# A nanobody against ribosome-binding factor A

An arginine on the first helix of ribosome-binding factor A, from a Dehalococcoidia bacterium, is the most distinctive residue of this site. Its long side chain offers a surface to lean on as well as a charged tip. The binder is a nanobody, numbered sequentially rather than by an antibody scheme. All structures and binding changes here are computed predictions, not experimental observations.

Target sequence: MTRRTDRINGVLRQEISKLLSHELNDPRLSGVVSITQVETSTDLRRARVYVSVLGDQQEKNTVLSGINSATRFMRRELGERLTIRYVPELSFVLDESLDEAERIFNLMDNLGTNGHSDGDNKG

Starting nanobody: QVQLVESGGGLVQPGGSLRLSCAASRSGGRILYAGWYRQAPGKERESVASHYTGGSANYADSVKGRFTISRDNAKNTVYLQMNSLKPEDTAVYYCTTIWSPGLEESWGQGTQVTVSS

Predicted structure:
């Protein structure tokens, strides 16, 4: 709940995004996959990880299944890279914010604006 | 433990510039997050600028376009370049970092910035 937790969430978001970019670059996960939010418990034992995926429900489920199968690997890498004794249990859930961003993009297209951004999603 | 020492604060006229520095006393590990916060008298501490390693910098709306966070990894130092300063920027500025190993959060003691004619 605290501002410290928010900073920890941001650190984990960046580290998990890097692992996904380097380790899960599988053609079968070809949709847009990004980590949009991380919510950790205050004791850092659990983390809920929100994932945005473009595609229909089947594509989203396939991506999430692939990410879930890599959870043990990701926790091991986090522990090593961050040198922490207790790596949070990771729970991955779909984030519908990508669907909302797609709706906003379509609105902006109607206004003649089609910019691309390479922000935090590059991880 | 990481100790952070801020410097570069002071009295400056409106429209002026200052560069804040935040030197870490650690020779090993890596910075995972660096941030600048400020607190004016009677107000709550607020985020001014933040940078997660590997990501883009983020800024409060009130300073966007005027302030730039940066860092020098070789010197374990975080900077805040402050341009076009306004009286509303008057505050104590604090540096904070999160480090590997251990996700250790550290805070500096703060440096006063006063913008007054």
């Amino acid at each position: 709940m605290t501002r410290r937790t928010d900073r920890i969430n941001g650190v984990l978001r960046q580290e998990i995004s890097k692992l996904l970019s380097h380790e899960l670059n599988d053609p079968r996960l070809s949709g847009v996959v990004s980590i949009t939010q991380v919510e950790t418990s205050t004791d850092l034992r659990r983390a809920r990880v929100y994932v945005s995926v473009l595609g229909d429900q089947q594509e989203k489920n396939t991506v999430l299944s692939g990410i879930n199968s890599a959870t043990r690997f990701m926790r091991r890498e986090l522990g090593e890279r961050l040198t922490i004794r207790y790596v949070p249990e990771l729970s991955f859930v779909l984030d519908e914010s990508l669907d909302e961003a797609e709706r906003i993009f379509n609105l902006m297209d109607n206004l003649g604006t089609n910019g691309h951004s390479d922000g935090d999603n590059k991880g | 433990q990481v100790q952070l020492v801020e410097s570069g604060g002071g009295l400056v006229q409106p429209g002026g510039s200052l560069r804040l520095s935040c030197a870490a006393s650690r020779s090993g590990g890596r910075i995972l997050y660096a941030g600048w916060y400020r607190q004016a008298p009677g107000k709550e501490r607020e985020s001014v600028a933040s940078h997660y390693t590997g990501g883009s910098a983020n800024y409060a709306d009130s300073v966007k376009g005027r302030f730039t966070i940066s860092r020098d990894n070789a010197k374990n130092t975080v900077y805040l370049q402050m341009n076009s300063l306004k009286p509303e920027d008057t505050a104590v500025y604090y540096c904070t970092t999160i480090w590997s190993p251990g996700l250790e959060e550290s805070w500096g003691q703060g440096t006063q910035v006063t913008v007054s004619s």

That arginine is the target's Arg7. In the starting model, the binder's Tyr33, Tyr52 and Ile98 rest against it, Tyr37 hydrogen-bonds to it, and Glu105 forms a salt bridge with it. The binder's CDR3 loop also reaches the target's Leu82, Thr83 and Ile84.

Mutations always refer to the binder. Each design is built from, and compared with, the best so far, called the working design.

## The first helix and its surroundings

Tyr33Ile + Gly54Ser + Glu105Asp is predicted to be very harmful. The model cannot place this binder with confidence, so only the old contacts guide us. Ile33 removes a ring from the target's Arg7, and the shorter Asp105 may struggle to reach that arginine. Gly54 only grazed the target's Gln14. The blame cannot be divided among the three.

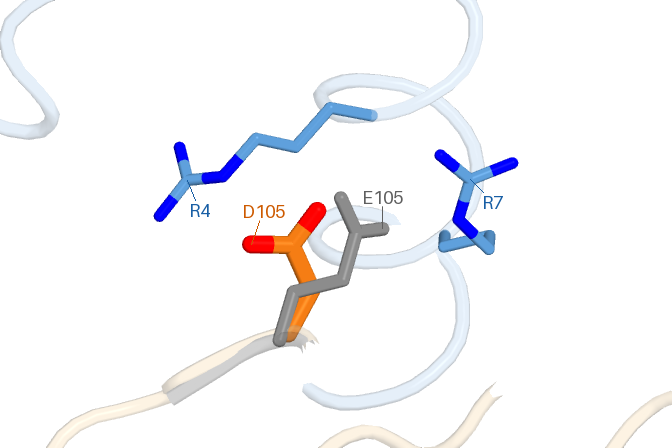
Glu105Asp laid onto the earlier pose near Arg4 and Arg7, with the old side chain gray, the new one orange and target residues blue. Only one of the repeated predictions is pictured each time, with dashes for its possible hydrogen bonds; the description keeps to bonds found in a majority of the models.

Gly55His + Pro101Leu is computed to be strongly unfavorable, also without a reliable pose. Gly55 lay at the edge of the target's Gln14, and Pro101 sat against Thr83. Glycine and proline both shape loops, so either replacement could disturb the backbone.

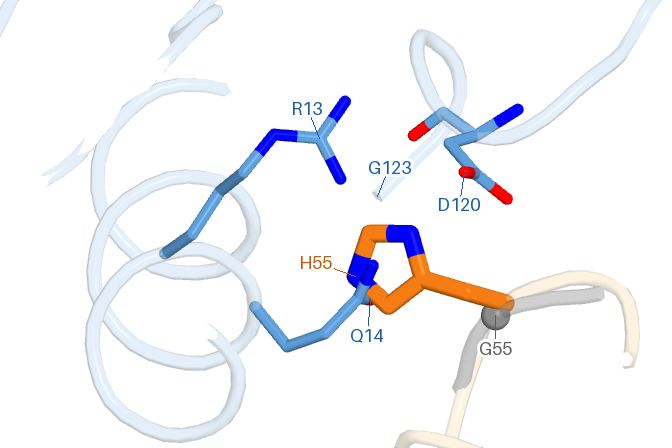
Gly55His laid onto the earlier pose, with the target's Arg13 and Gln14.

On its own, Tyr33Ser is predicted to be very harmful. The binding geometry becomes uncertain, but this time a single mutation is responsible. Aromatic rings lie well against arginine, and serine is probably too small to replace that contact with the target's Arg7.

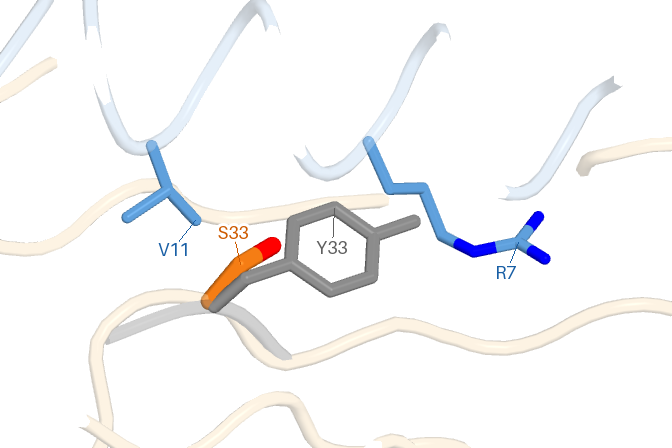
Tyr33Ser laid onto the earlier pose, with the target's Arg7 and Val11.

Tyr33His + Tyr52Phe is computed to be unfavorable, and its placement is doubtful. Both positions stay aromatic, but His33 offers Arg7 a smaller ring, and Phe52 drops the hydroxyl from a residue that covered the target's Arg7, Gly10, Val11 and Gln14. Aromatic character alone seems insufficient at one or both positions.

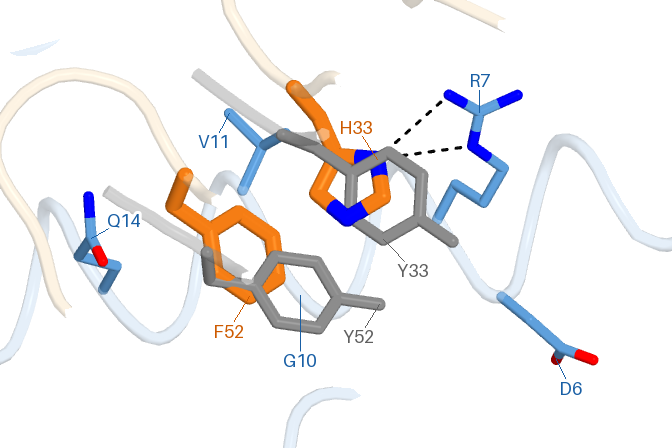
Tyr33His + Tyr52Phe, with the target's Arg7, Gly10, Val11 and Gln14.

## CDR3 and CDR2 across the site

Pro101Thr is predicted to be helpful and gives a new working design. Proline rested on the target's Thr83, whereas threonine only brushes Leu82 and Thr83. The binder also loses the hydrogen bonds from Arg30 to the Arg81 backbone and from Gly102 to Thr83, along with Leu32's contact with Leu82. These contacts do not explain the gain.

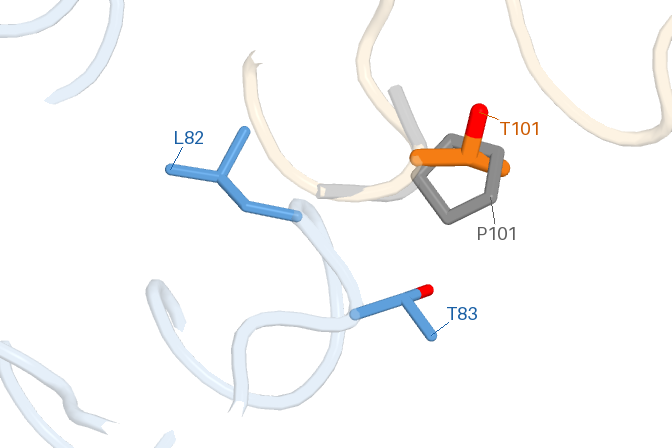
Pro101Thr, with the target's Leu82 and Thr83.

The model finds Tyr52Pro + Ser100Gly + Glu105Lys strongly unfavorable and settles on no trustworthy pose. Pro52 removes a broad contact with the helix, and Gly100 may loosen CDR3. Lys105 puts a positive charge where glutamate lay against the target's Arg4 and paired with Arg7. Repulsion is plausible, though not isolated here.

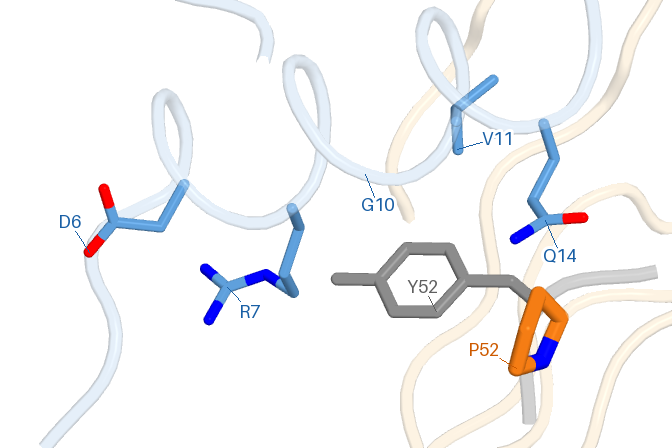
Tyr52Pro laid onto the earlier pose, with the target's Arg7, Gly10, Val11 and Gln14.

Asn58Glu + Ile98Leu + Thr101Pro is computed to be favorable, and all three are carried forward. The pose shifts. Position 58, previously without a steady partner, forms a salt bridge with the target's Arg13 and a hydrogen bond to Gln14. Leu98 lies against Arg4 and Ile8, where isoleucine met Arg7 and Val11. The restored Pro101 now nestles against Ile84 and Arg85, with a backbone-to-backbone hydrogen bond to Arg85.

Elsewhere, the binder's Arg30 and Leu32 regain Arg81 and Leu82, and Ser56 bonds to Gln14. Leu32 leaves Val11, Tyr52 leaves Arg7, and Gly102 loses its bond to Leu82. With so much rearranged, no single mutation earns the credit.

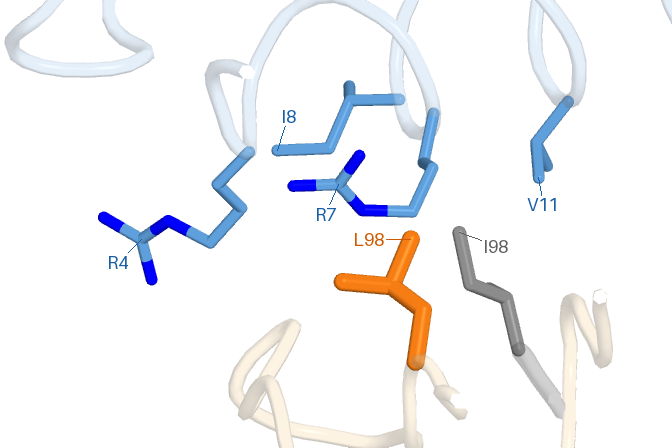
Ile98Leu, with the target's Arg4, Arg7, Ile8 and Val11.

Glu58Asp + Leu103Phe is predicted to be helpful and becomes the working design. The shorter Asp58 gives up the salt bridge to the target's Arg13 and only skims Gln14. Phe103 keeps the backbone hydrogen bond to Arg4 and the contacts with Ile8 and Ile84, while trading Leu44 for Val11. Leu98 also reaches Arg7. The larger ring may fill this hydrophobic patch better, although the two mutations are not tested separately.

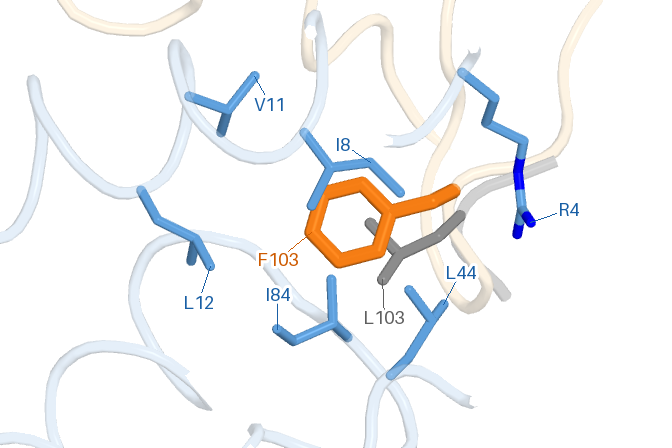
Leu103Phe, with the target's Arg4, Ile8, Val11, Leu44 and Ile84.

## The target's stretch from Arg81 to Arg85

Arg30Lys is predicted to be harmless, with no clear gain, so Arg30 stays. Lysine keeps the hydrogen bond to the target's Arg81 backbone and adds contact with Leu82. Either long, positive donor appears to serve.

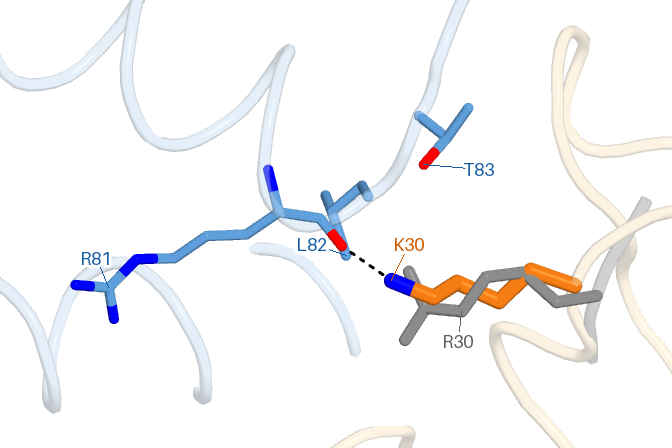
Arg30Lys, with the target's Arg81, Leu82 and Thr83.

Pro101Asp is computed to be unfavorable. Aspartate finds no lasting partner, losing proline's contacts with the target's Ile84 and Arg85, including the backbone bond. Phe103 slips from Val11 to Leu44, while Leu32 picks up Val11. A nearby arginine evidently does not guarantee a salt bridge.

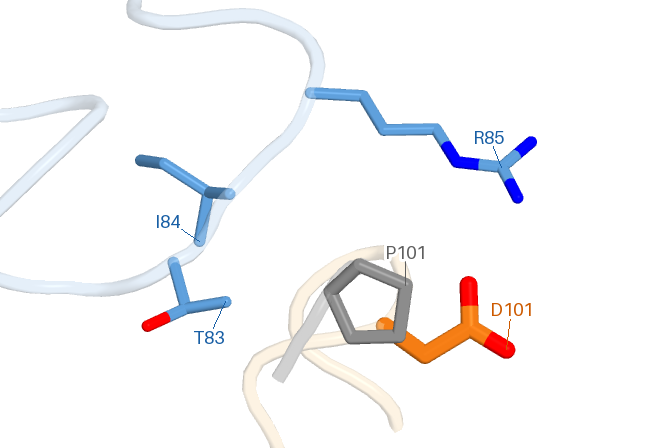
Pro101Asp, with the target's Thr83, Ile84 and Arg85.

For Pro101Leu, the prediction is very harmful. Leucine makes only glancing contact with the target's Thr83 and Arg85, and the backbone bond disappears. The binder's Tyr37 loses Thr2, Ser56 loses its bond to Gln14, and Phe103 loses Val11, although Leu32 and Trp107 find new partners. Hydrophobicity alone is therefore not enough. Proline's compact ring may suit this particular pose, bearing in mind that threonine was preferred before the shift.

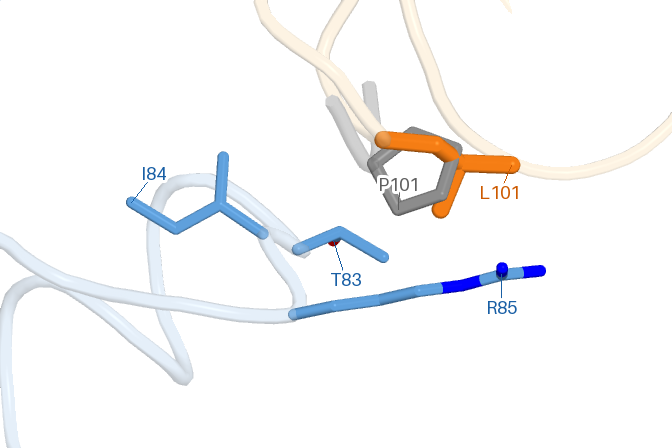
Pro101Leu, with the target's Thr83, Ile84 and Arg85.

Leu98Arg + Pro101Glu is computed to be strongly unfavorable, leaving the complex poorly defined. Arg98 brings a positive charge to where leucine fitted among the target's Arg4, Arg7 and Ile8. Glu101 removes the proline from Ile84 and Arg85. Either could be costly.

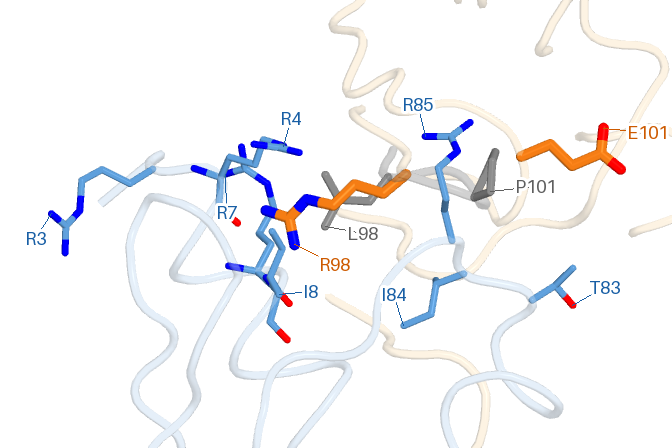
Leu98Arg + Pro101Glu laid onto the earlier pose, with the target's Arg4, Arg7, Ile8, Ile84 and Arg85.

Leu32Val + Ser100Asp is predicted to be very harmful. Leucine lay against the target's Leu82, but the shorter valine hardly reaches Leu82 or Val11. Asp100 still contacts Thr83, yet neighboring Pro101 loses Ile84 and its backbone bond to Arg85. That suggests a mutation can do damage through contacts other than its own.

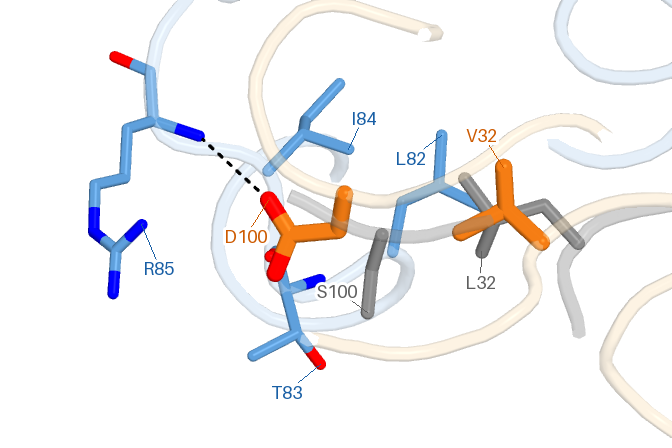
Leu32Val + Ser100Asp, with the target's Leu82, Thr83, Ile84 and Arg85.

## Along the first helix, from Arg4 to Lys18

Gly54Trp + Ser56Tyr is predicted to be harmless but no real improvement, and is not kept. Where glycine hardly met the target, Trp54 lies against Gln14 and Lys18 and hydrogen-bonds to the Gln14 backbone. Tyr56 swaps serine's hydrogen bond to Gln14 for packing, and the binder's Thr53 gains a bond to Glu15. Added contact does not always raise predicted affinity.

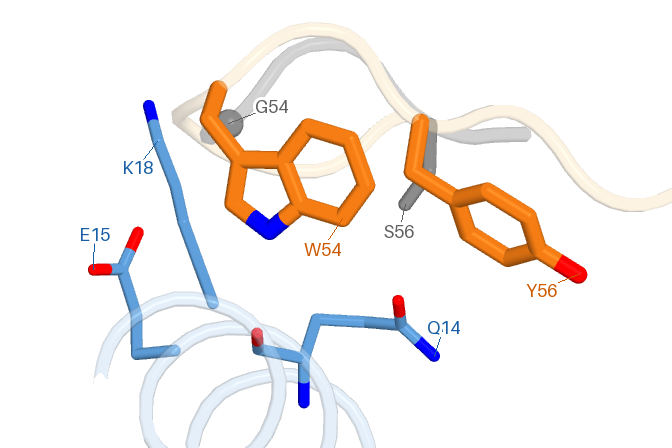
Gly54Trp + Ser56Tyr, with the target's Gln14, Glu15 and Lys18.

Thr96Asp + Gly102Tyr + Phe103His is computed to be strongly unfavorable, with no dependable pose. Thr96 was only marginally in touch with the target's Arg7. Tyr102 adds bulk where glycine's backbone bonded to Arg4, and His103 puts a polar ring where phenylalanine met Ile8, Val11 and Ile84. Crowding and poorer hydrophobic packing are both possible causes.

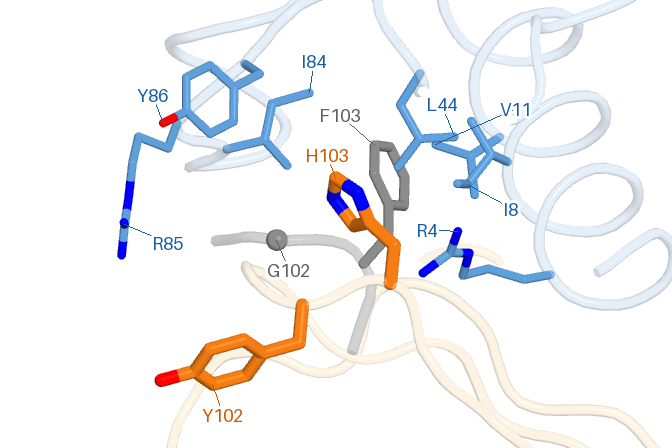
Gly102Tyr + Phe103His, with the target's Arg4, Ile8, Val11 and Ile84.

Ser56Asn is computed to be neutral, and the working design keeps Ser56. Asparagine makes a hydrogen bond to the target's Gln14 just as serine does, which probably explains the tie.

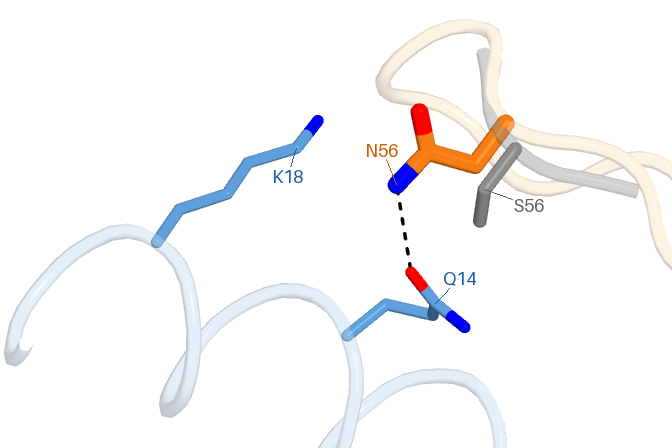
Ser56Asn, with the target's Gln14 and Lys18.

## The interface as a whole

The best design is the one produced by Glu58Asp + Leu103Phe. Relative to the start it carries Asn58Asp + Ile98Leu + Leu103Phe. Its predicted binding is far better, and its interface is modelled with confidence.

Final nanobody: QVQLVESGGGLVQPGGSLRLSCAASRSGGRILYAGWYRQAPGKERESVASHYTGGSADYADSVKGRFTISRDNAKNTVYLQMNSLKPEDTAVYYCTTLWSPGFEESWGQGTQVTVSS

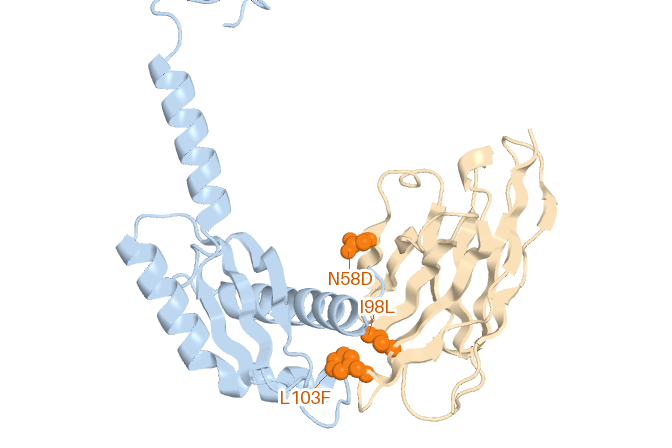
The final complex, with the target pale blue, the binder pale orange and the side chains that differ from the start as orange spheres.

The predictions favor a binder that surrounds the target's Arg7, with Tyr33 lying against it, Tyr37 hydrogen-bonding to it and Glu105 pairing with its charge. They favor hydrophobic side chains alongside: Leu98 against Arg4, Arg7 and Ile8, Phe103 over Ile8, Val11 and Ile84, Tyr52 along Gly10, Val11 and Gln14, and Leu32 on Leu82. In the final pose, proline is the preferred residue at 101, and Gly102 bonds to Arg4 through its backbone.

The margins look more tolerant. Binder position 30 accepts arginine or lysine, 56 accepts serine or asparagine, and large rings at 54 and 56 together change little.

The clearest things to avoid are shrinking Tyr33 to serine and replacing Pro101 with aspartate or leucine in the final pose. On weaker evidence from combined mutations, the predictions also discourage positive charges at 98 or 105, bulk at 102, a polar ring at 103, and a shorter residue at 32 together with an acid at 100.